Antibody replacements at a helix and strand of pyrroline-5-carboxylate reductase

This site on pyrroline-5-carboxylate reductase mixes greasy side chains with hydroxyls and carboxylates along a helix and the adjoining strand. An antibody Fv must cover the greasy patches while compensating the polar groups for the water they lose. Every structure and binding outcome here is computed, not measured.

Target: MKATLSQAISTKLFVSILAGTTLEVLKQVGSVADLITLQCKIQFGKLCEVITGARVIRVMANTPMLVGAGVSVYAGGHNATSEDLTMVGSLLSVVGISEMVPEYLINAAGALAGCGPAFVYIIIEALSDGAVKMGLPRAMATQFSAQTVLGAAKMVLQTGKHPAQLKDEVCSAGGSTITGVHAMECGGVRNALMNAVEAAAIRSAELCPKK

Starting Fv: VH: QVQLVQSGAEVKKPGASVKVSCKASGYTYTSYFISWVRQAPGQGLEWMGVIDQDGKPSYAQKLQGRVTMTTDTSTSTAYMELRSLRSDDTAVYYCARWRNGGLDVWGQGTTVTVSS VL: DIQMTQSPSSLSASVGDRVTITCRASEDILMVLSWYQQKPGKAPKLLIYAARRLQTGVPSRFSGSGSGTDFTLTISSLQPEDFATYYCQQFLTSHTFGQGTKLEIK

Structure prediction before any mutation:
């Protein structure tokens, strides 16, 4: 039973998902998490031209997939079937959000998703440092900061409310929350994050050869 | 919000064809797949096929040769046509959006009755 | 095609009971499985996807577990609105459904 499924997966995935590594690596993968560590550095269009008739699916995923909270995007080549695409998308959904996009959006979504974790790790560290400054032990400060970021992200995803609305709902008149928000505005946090995303996207485009 | 609205009930004779429509609203239709599922009276769910945003279908082997699934992106509408109808094709036909490994939005169903 | 076999075919239970429904795949489907609830005369409703992930808006008393070939849907404390038919579905290939499990009031 496992041999039949492995053979079917290795045949389709070799055609569907190509990384800089070999078909042998794809055949060894028995779980979605292992598949997601394979990032394709080959331009999708060039690969299709080299391997005539191949069923190719390009996947871009981020490292939070390792804890089941990743973002994955994928695009199918000329020969990829709807069944190939639903198989890959369903496998990726085990470890996070997965979306099929046109190939031109894979690089843009990849820049946000790929670099974004680093930006958020800096935010968690900064919150933790602020809490330590105010008297919390380091271990508690880091744990609470990480959990607060996780909870806020879940509120955005699960409620469907605009982040500005959710922010306003926790700000009482003249309270500590709005005071902290004002300090963040004075520090230019919005500008810093917008600039970080822009710089990452520009650098990502520079690393991608022009066709 | 997100809705799939199907065409109305059909009564057909054996040997005829039926074409069921499924109009999507409230999301970007071209970003998601549409699956077709049917349910005979008193029976379970039977997958019929799926069509991607490029209009490429994949069909259940049992129905290969008798079914055609298409899309019209300008109207955000998917279509399923079943030909050479038999009495055992009597069922409720559903369209459903595939997203993230599940059929998360379903149409209301279209009853197709095949009788002499 | 991958065959999906549900157990039991029907089940009687009381409000407040813990209920488990199983789904067995004829081949390893990893975790590529979803669970649906269907009430008479209505379209199915997605409960669980990726074997274990709760769909938005579904009460937390529903949970999914398993991987490979054996999967379980659990309702921790049965409510009156939970009496329905439940289906599993795999998305590895040919997207087949289980035959259904009817959950009835005892």
């Amino acid at each position: 039973m496992k041999a039949t499924l492995s053979q079917a997966i290795s045949t389709k995935l070799f055609v569907s998902i190509l990384a800089g590594t070999t078909l042998e690596v794809l055949k060894q993968v028995g779980s979605v998490a292992d598949l997601i560590t394979l990032q394709c550095k080959i331009q999708f269009g060039k690969l299709c031209e080299v391997i005539t008739g191949a069923r190719v699916i390009r996947v871009m995923a981020n490292t939070p997939m390792l804890v089941g909270a990743g973002v994955s995007v994928y695009a199918g080549g000329h020969n990829a079937t709807s069944e190939d695409l639903t198989m890959v998308g369903s496998l990726l959904s085990v470890v996070g959000i997965s979306e099929m996009v046109p190939e031109y959006l894979i690089n843009a979504a990849g820049a946000l998703a790929g670099c974004g974790p680093a930006f958020v790790y800096i935010i968690i560290e900064a919150l933790s440092d602020g809490a330590v400054k105010m008297g919390l032990p380091r271990a508690m400060a880091t744990q609470f900061s990480a959990q607060t970021v996780l909870g806020a992200a879940k509120m955005v995803l699960q409620t469907g409310k605009h982040p500005a609305q959710l922010k306003d709902e926790v700000c009482s008149a003249g309270g500590s929350t709005i005071t902290g928000v004002h300090a963040m505005e004075c520090g230019g946090v919005r500008n810093a994050l917008m600039n970080a995303v822009e710089a990452a996207a520009i650098r990502s485009a520079e690393l991608c050869p022009k066709k | 919000q997100v809705q799939l609205v199907q065409s109305g009930a059909e009564v057909k004779k054996p040997g005829a064809s039926v074409k069921v429509s499924c109009k999507a609203s409230g999301y970007t239709y071209t970003s998601y797949f549409i699956s077709w599922v049917r349910q005979a009276p008193g029976q379970g769910l039977e997958w019929m096929g799926v069509i991607d945003q490029d209009g490429k279908p994949s069909y259940a082997q049992k129905l290969q040769g008798r079914v055609t699934m298409t899309t019209d992106t300008s109207t955000s509408t998917a279509y399923m046509e079943l030909r050479s109808l038999r009495s055992d094709d009597t069922a409720v036909y559903y369209c459903a959006r595939w997203r993230n490994g599940g059929l998360d939005v379903w149409g209301q169903g279209t009853t197709v009755t095949v009788s002499s | 095609d991958i065959q999906m076999t549900q157990s039991p075919s029907s089940l009687s239970a009381s409000v407040g009971d813990r209920v488990t429904i199983t789904c067995r795949a004829s081949e390893d489907i990893l975790m590529v499985l979803s669970w649906y609830q269907q009430k008479p005369g209505k379209a199915p409703k997605l409960l669980i996807y990726a074997a274990r992930r709760l769909q938005t808006g579904v009460p937390s008393r529903f949970s999914g577990s398993g991987s490979g070939t054996d999967f379980t849907l659990t309702i921790s404390s049965l409510q009156p609105e939970d009496f329905a038919t439940y289906y599993c579905q795999q998305f590895l290939t040919s997207h087949t459904f289980g035959q259904g499990t009817k959950l009835e009031i005892k």

HC and LC mark the antibody's heavy and light chains, each numbered sequentially; residues without a chain label belong to the target. Each design is made from and compared with the current lead, initially the starting Fv.

1. Q: True or false: LC Ser94Tyr strengthens predicted binding. A: False; predicted binding weakens. In CDR-L3, LC Ser94 hydrogen-bonds through its backbone to Glu83. The tyrosine design has no reliable pose, so its contacts are unknown, but the large ring may be hard to accommodate. Serine stays.

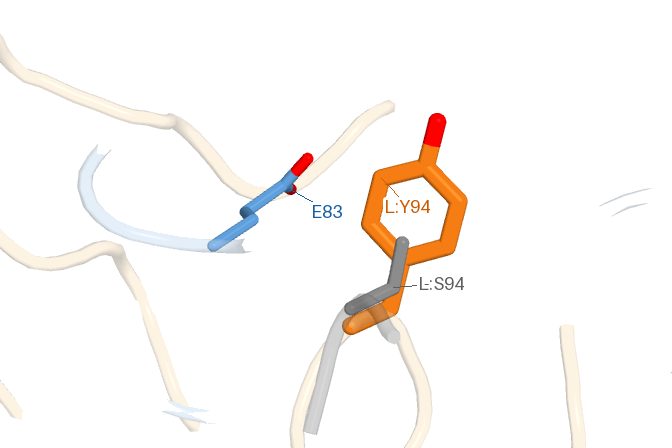
LC Ser94Tyr near Glu83, with the old side chain gray, the new one orange and target residues blue. Dashes in these pictures mark polar contacts in a single prediction; the text follows the consensus of the predictions, so the two can differ.

2. Q: Is the interaction likely to be reinforced by LC Arg53Val? A: No, it is likely undermined severely. This CDR-L2 arginine hydrogen-bonds to the backbones of Gly68, Ser93 and Val94. The variant cannot be placed confidently, but valine's short hydrocarbon side chain cannot supply those bonds, which plausibly explains the loss. Arginine stays.

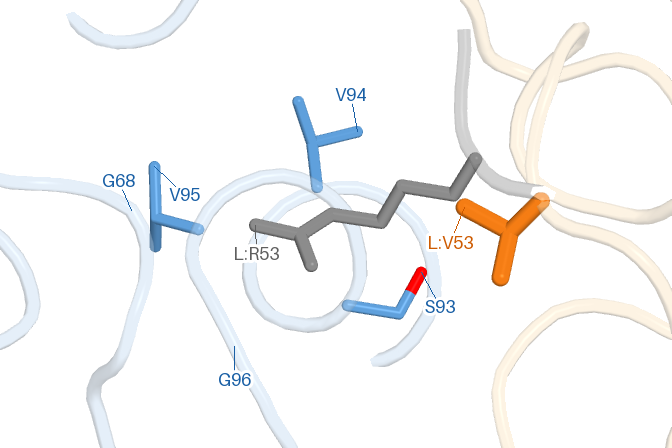
LC Arg53Val with Gly68, Ser93 and Val94.

3. Q: Up, down or flat: how does LC Thr93Arg affect predicted binding? A: Up. The CDR-L3 threonine hydrogen-bonds to Glu83, whereas arginine finds no lasting partner; elsewhere, LC Leu30 gains contact with Val29. Attraction to nearby acidic groups is conceivable, but the contacts do not explain the gain. This becomes the current lead.

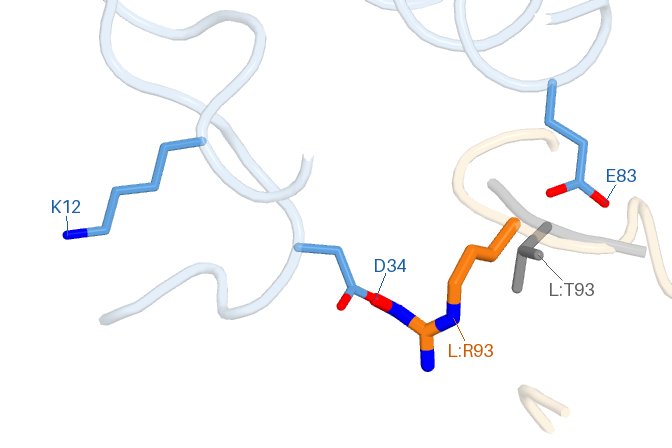
LC Thr93Arg with Lys12, Asp34 and Glu83.

4. Q: Would you expect LC Phe91Tyr/Arg93Tyr to destabilise the complex? A: Yes, it is likely destabilised. In CDR-L3, LC Phe91 only grazes Thr86, Met87 and Ser90, and LC Arg93 has no stable contact. The pair adds a hydroxyl at one position and removes a charge at the other. No dependable pose emerges, neither replacement can be blamed individually, and both are dropped.

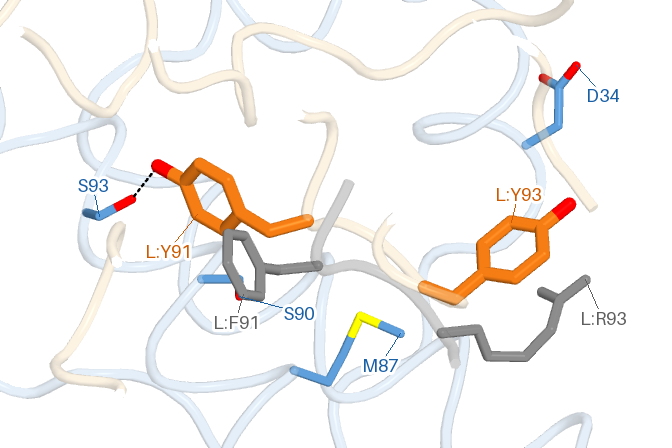
LC Phe91Tyr/Arg93Tyr with Asp34, Met87, Ser90 and Ser93.

5. Q: True or false: LC Phe91Trp strengthens predicted binding. A: False; predicted binding is much weaker. A larger ring replaces the one brushing Thr86, Met87 and Ser90, and the pose becomes uncertain. The indole may not fit among its present neighbours. The current lead stands.

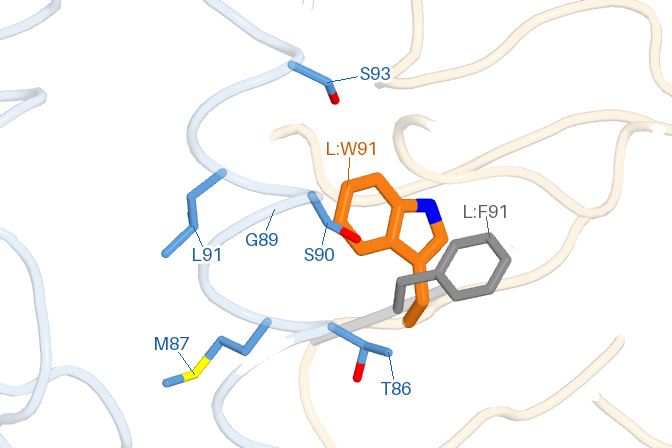
LC Phe91Trp laid onto the earlier design's pose, with Thr86, Met87, Gly89 and Ser90.

6. Q: Is the interaction likely to be reinforced by HC Trp98Tyr? A: Yes, likely reinforced. The CDR-H3 tryptophan rests against Thr86, Gly89 and Ser90. Tyrosine still packs against Thr86 and adds hydrogen bonds to the Ser90 side chain and the backbones of Thr86 and Ser90, although LC Leu30 loses Val29. A ring bearing a hydroxyl appears to suit this polar stretch of helix. This becomes the current lead.

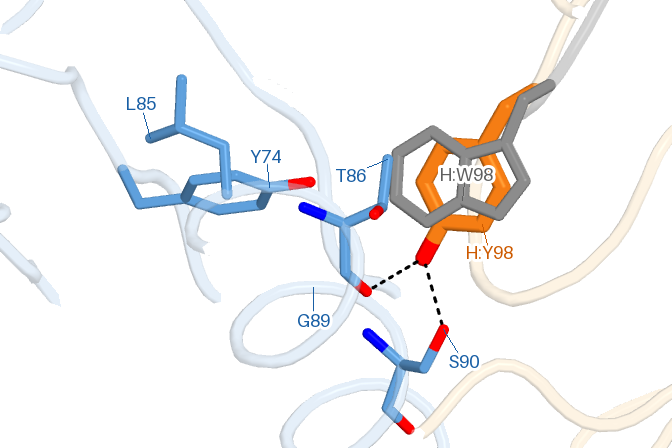
HC Trp98Tyr with Thr86, Gly89 and Ser90.

7. Q: Up, down or flat: how does LC Tyr49Asn affect predicted binding? A: Flat. Either side chain at this framework position merely skims Ser93, suggesting that the ring contributes little. LC Arg53 loses its bond to Gly68 without evident cost. Tyrosine is retained.

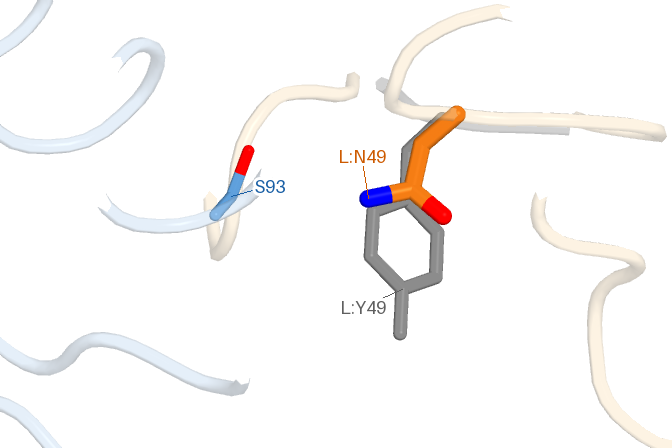
LC Tyr49Asn beside Ser93.

8. Q: Would you expect HC Asp52Ala to destabilise the complex? A: No, it is likely stabilised. This CDR-H2 position keeps its backbone hydrogen bond to Ser82, and alanine adds contact with Met100, while HC Phe33 loses Ser82. A methyl group probably sits more comfortably beside methionine than a carboxylate, which is costly to strip of water. This becomes the current lead.

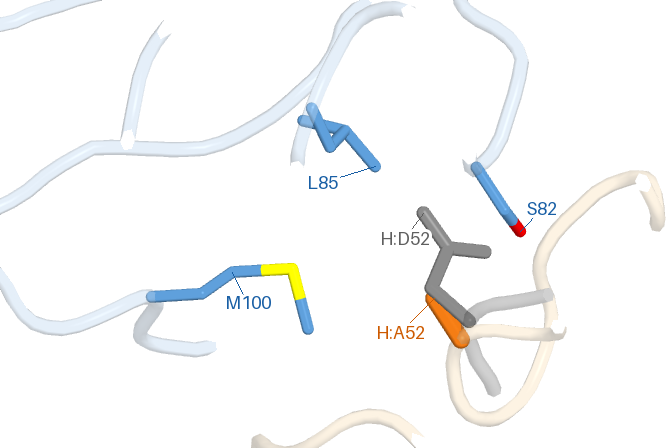
HC Asp52Ala with Ser82, Leu85 and Met100.

9. Q: True or false: HC Tyr98Glu with LC Thr56Ser strengthens predicted binding. A: False; predicted binding falls sharply. Glutamate still touches Thr86 but loses the tyrosine's hydrogen bonds. In CDR-L2, serine bonds to the Gln158 backbone, where threonine only brushed Leu157 and Gln158. Other contacts shift, with LC Leu92 losing Met87. Trading the ring for a charge is the likelier cause, though the pairing prevents certainty. Neither is kept.

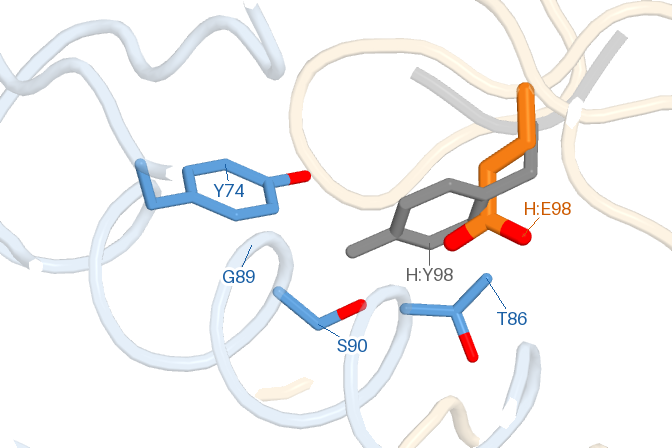
HC Tyr98Glu with Tyr74, Thr86, Gly89 and Ser90.

10. Q: Is the interaction likely to be reinforced by HC Asn100Gly with LC Leu30Phe? A: No, likely left as is. In CDR-H3, glycine gives up asparagine's hydrogen bonds to Ser98. In CDR-L1, phenylalanine presses against Leu91, which leucine only grazed, while HC Ala52 loses Met100. These effects may cancel, or each may be small. The current lead stands.

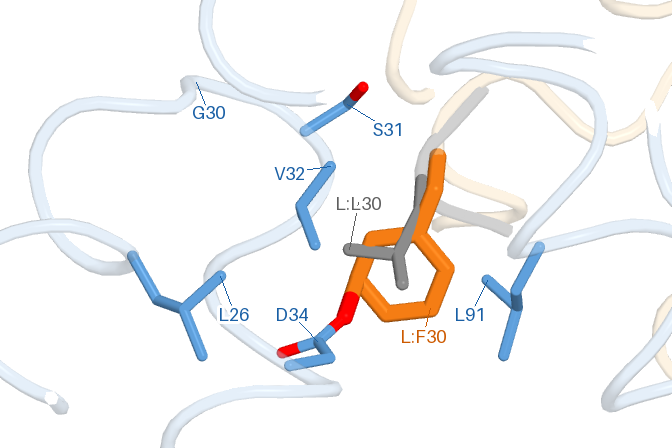
LC Leu30Phe with Leu26, Val32 and Leu91.

11. Q: Up, down or flat: how does HC Asn100Gln with LC Phe91Trp affect predicted binding? A: Up. The longer amide exchanges bonds to Ser98 for one to the Gly96 backbone and lies against Ile97. Tryptophan packs against Thr86 and Ser90, where phenylalanine made only glancing contact. HC Val50 gains Thr86, while HC Ser31 loses Val101, HC Phe33 loses Tyr74 and LC His95 stops packing against Thr86.

The same tryptophan fared badly in design 5, so context seems to matter: perhaps the smaller HC Tyr98, on the same helix face, leaves it room. Neither replacement is isolated here, and both enter the current lead.

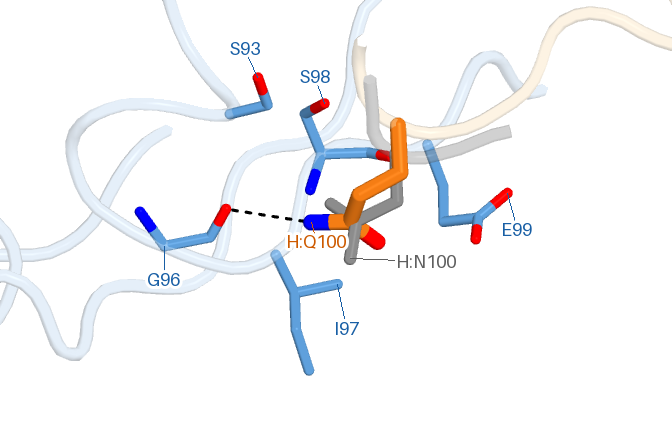
HC Asn100Gln with Gly96, Ile97 and Ser98.

12. Q: Would you expect LC Leu30Phe alone to destabilise the complex? A: No, stability likely stays the same. This time both side chains only just reach Leu91, so the extra hydrophobic surface apparently goes unused. Leucine stays.

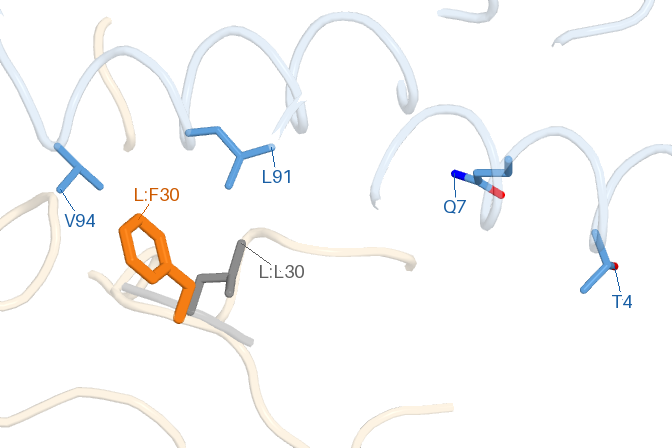
LC Leu30Phe with Thr4, Gln7, Leu91 and Val94.

13. Q: True or false: HC Phe33Ile strengthens predicted binding. A: False; predicted binding is essentially unchanged. Isoleucine in CDR-H1 keeps Thr86 and Met100 but loses Leu85, and HC Val50 moves from Thr86 to Glu83. A branched hydrocarbon seems to serve about as well as a ring. Phenylalanine is retained.

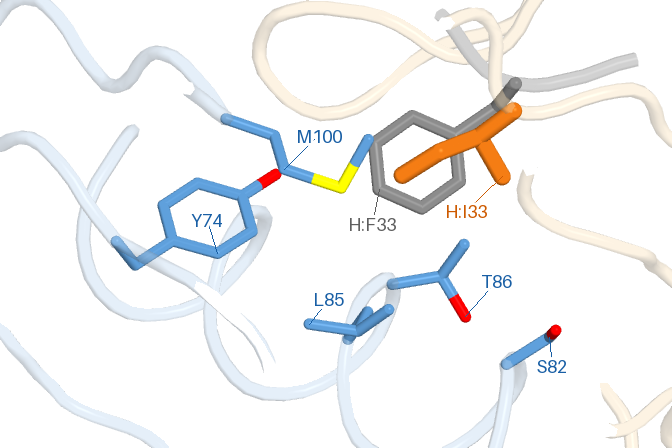
HC Phe33Ile with Leu85, Thr86 and Met100.

14. Q: Is the interaction likely to be reinforced by LC Ser94His? A: No, likely left as is. Histidine preserves the hydrogen bond to Glu83, which comes from the binder's backbone, and its ring adds no contact. The current lead stands.

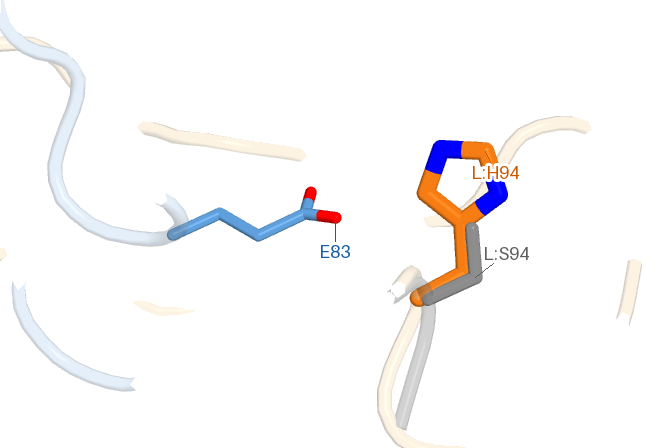
LC Ser94His beside Glu83.

15. Q: Up, down or flat: how does LC Ser94Asn affect predicted binding? A: Flat. The backbone bond to Glu83 again survives. The position seems to accept modest polar side chains, although the larger tyrosine fared worse on the starting Fv. Serine stays.

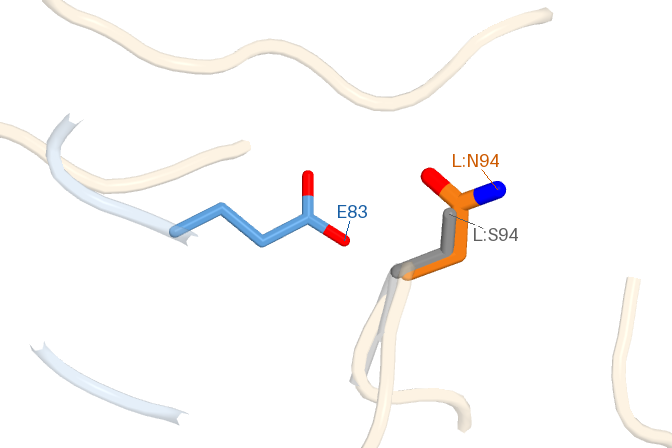
LC Ser94Asn beside Glu83, with the old binder laid onto the new pose.

Design 11 is the best overall, carrying HC Asp52Ala/Trp98Tyr/Asn100Gln and LC Phe91Trp/Thr93Arg. Its predicted binding is far better than that of the starting Fv, and its interface is modelled with confidence.

Final Fv: VH: QVQLVQSGAEVKKPGASVKVSCKASGYTYTSYFISWVRQAPGQGLEWMGVIAQDGKPSYAQKLQGRVTMTTDTSTSTAYMELRSLRSDDTAVYYCARYRQGGLDVWGQGTTVTVSS VL: DIQMTQSPSSLSASVGDRVTITCRASEDILMVLSWYQQKPGKAPKLLIYAARRLQTGVPSRFSGSGSGTDFTLTISSLQPEDFATYYCQQWLRSHTFGQGTKLEIK

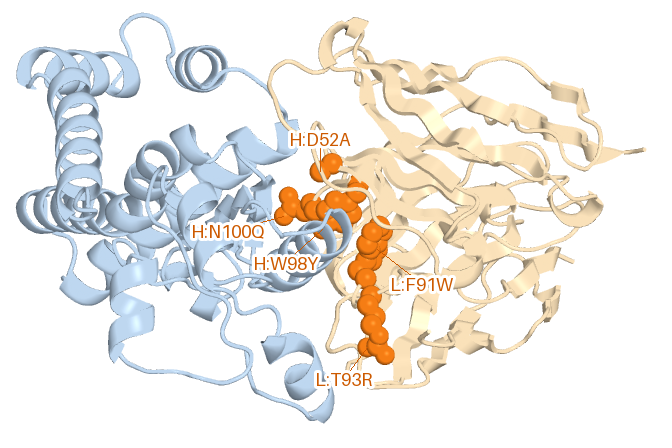
The whole final complex, with the target pale blue, the binder pale orange and side chains differing from the start as orange spheres.

For this target, the predictions favor a hydroxyl-bearing ring at HC 98 against Thr86 and Ser90, arginine at LC 53 to reach backbone groups around Ser93 and Val94, and a small uncharged residue at HC 52. They also favor arginine at LC 93, for unclear reasons, and HC Gln100 together with LC Trp91 once HC Tyr98 and HC Ala52 are present. HC 33 can be aromatic or aliphatic. The modelled interface further rests on a salt bridge from HC Arg99 to Glu99 and on hydrophobic contacts from LC Met31, LC Val32 and LC Leu92 to Val94, Leu91 and Met87, none of them probed by replacement.

The predictions argue against a short hydrophobe at LC 53, aspartate at HC 52, tyrosine at LC 94, tryptophan at LC 91 without its accompanying changes and, less certainly, glutamate at HC 98.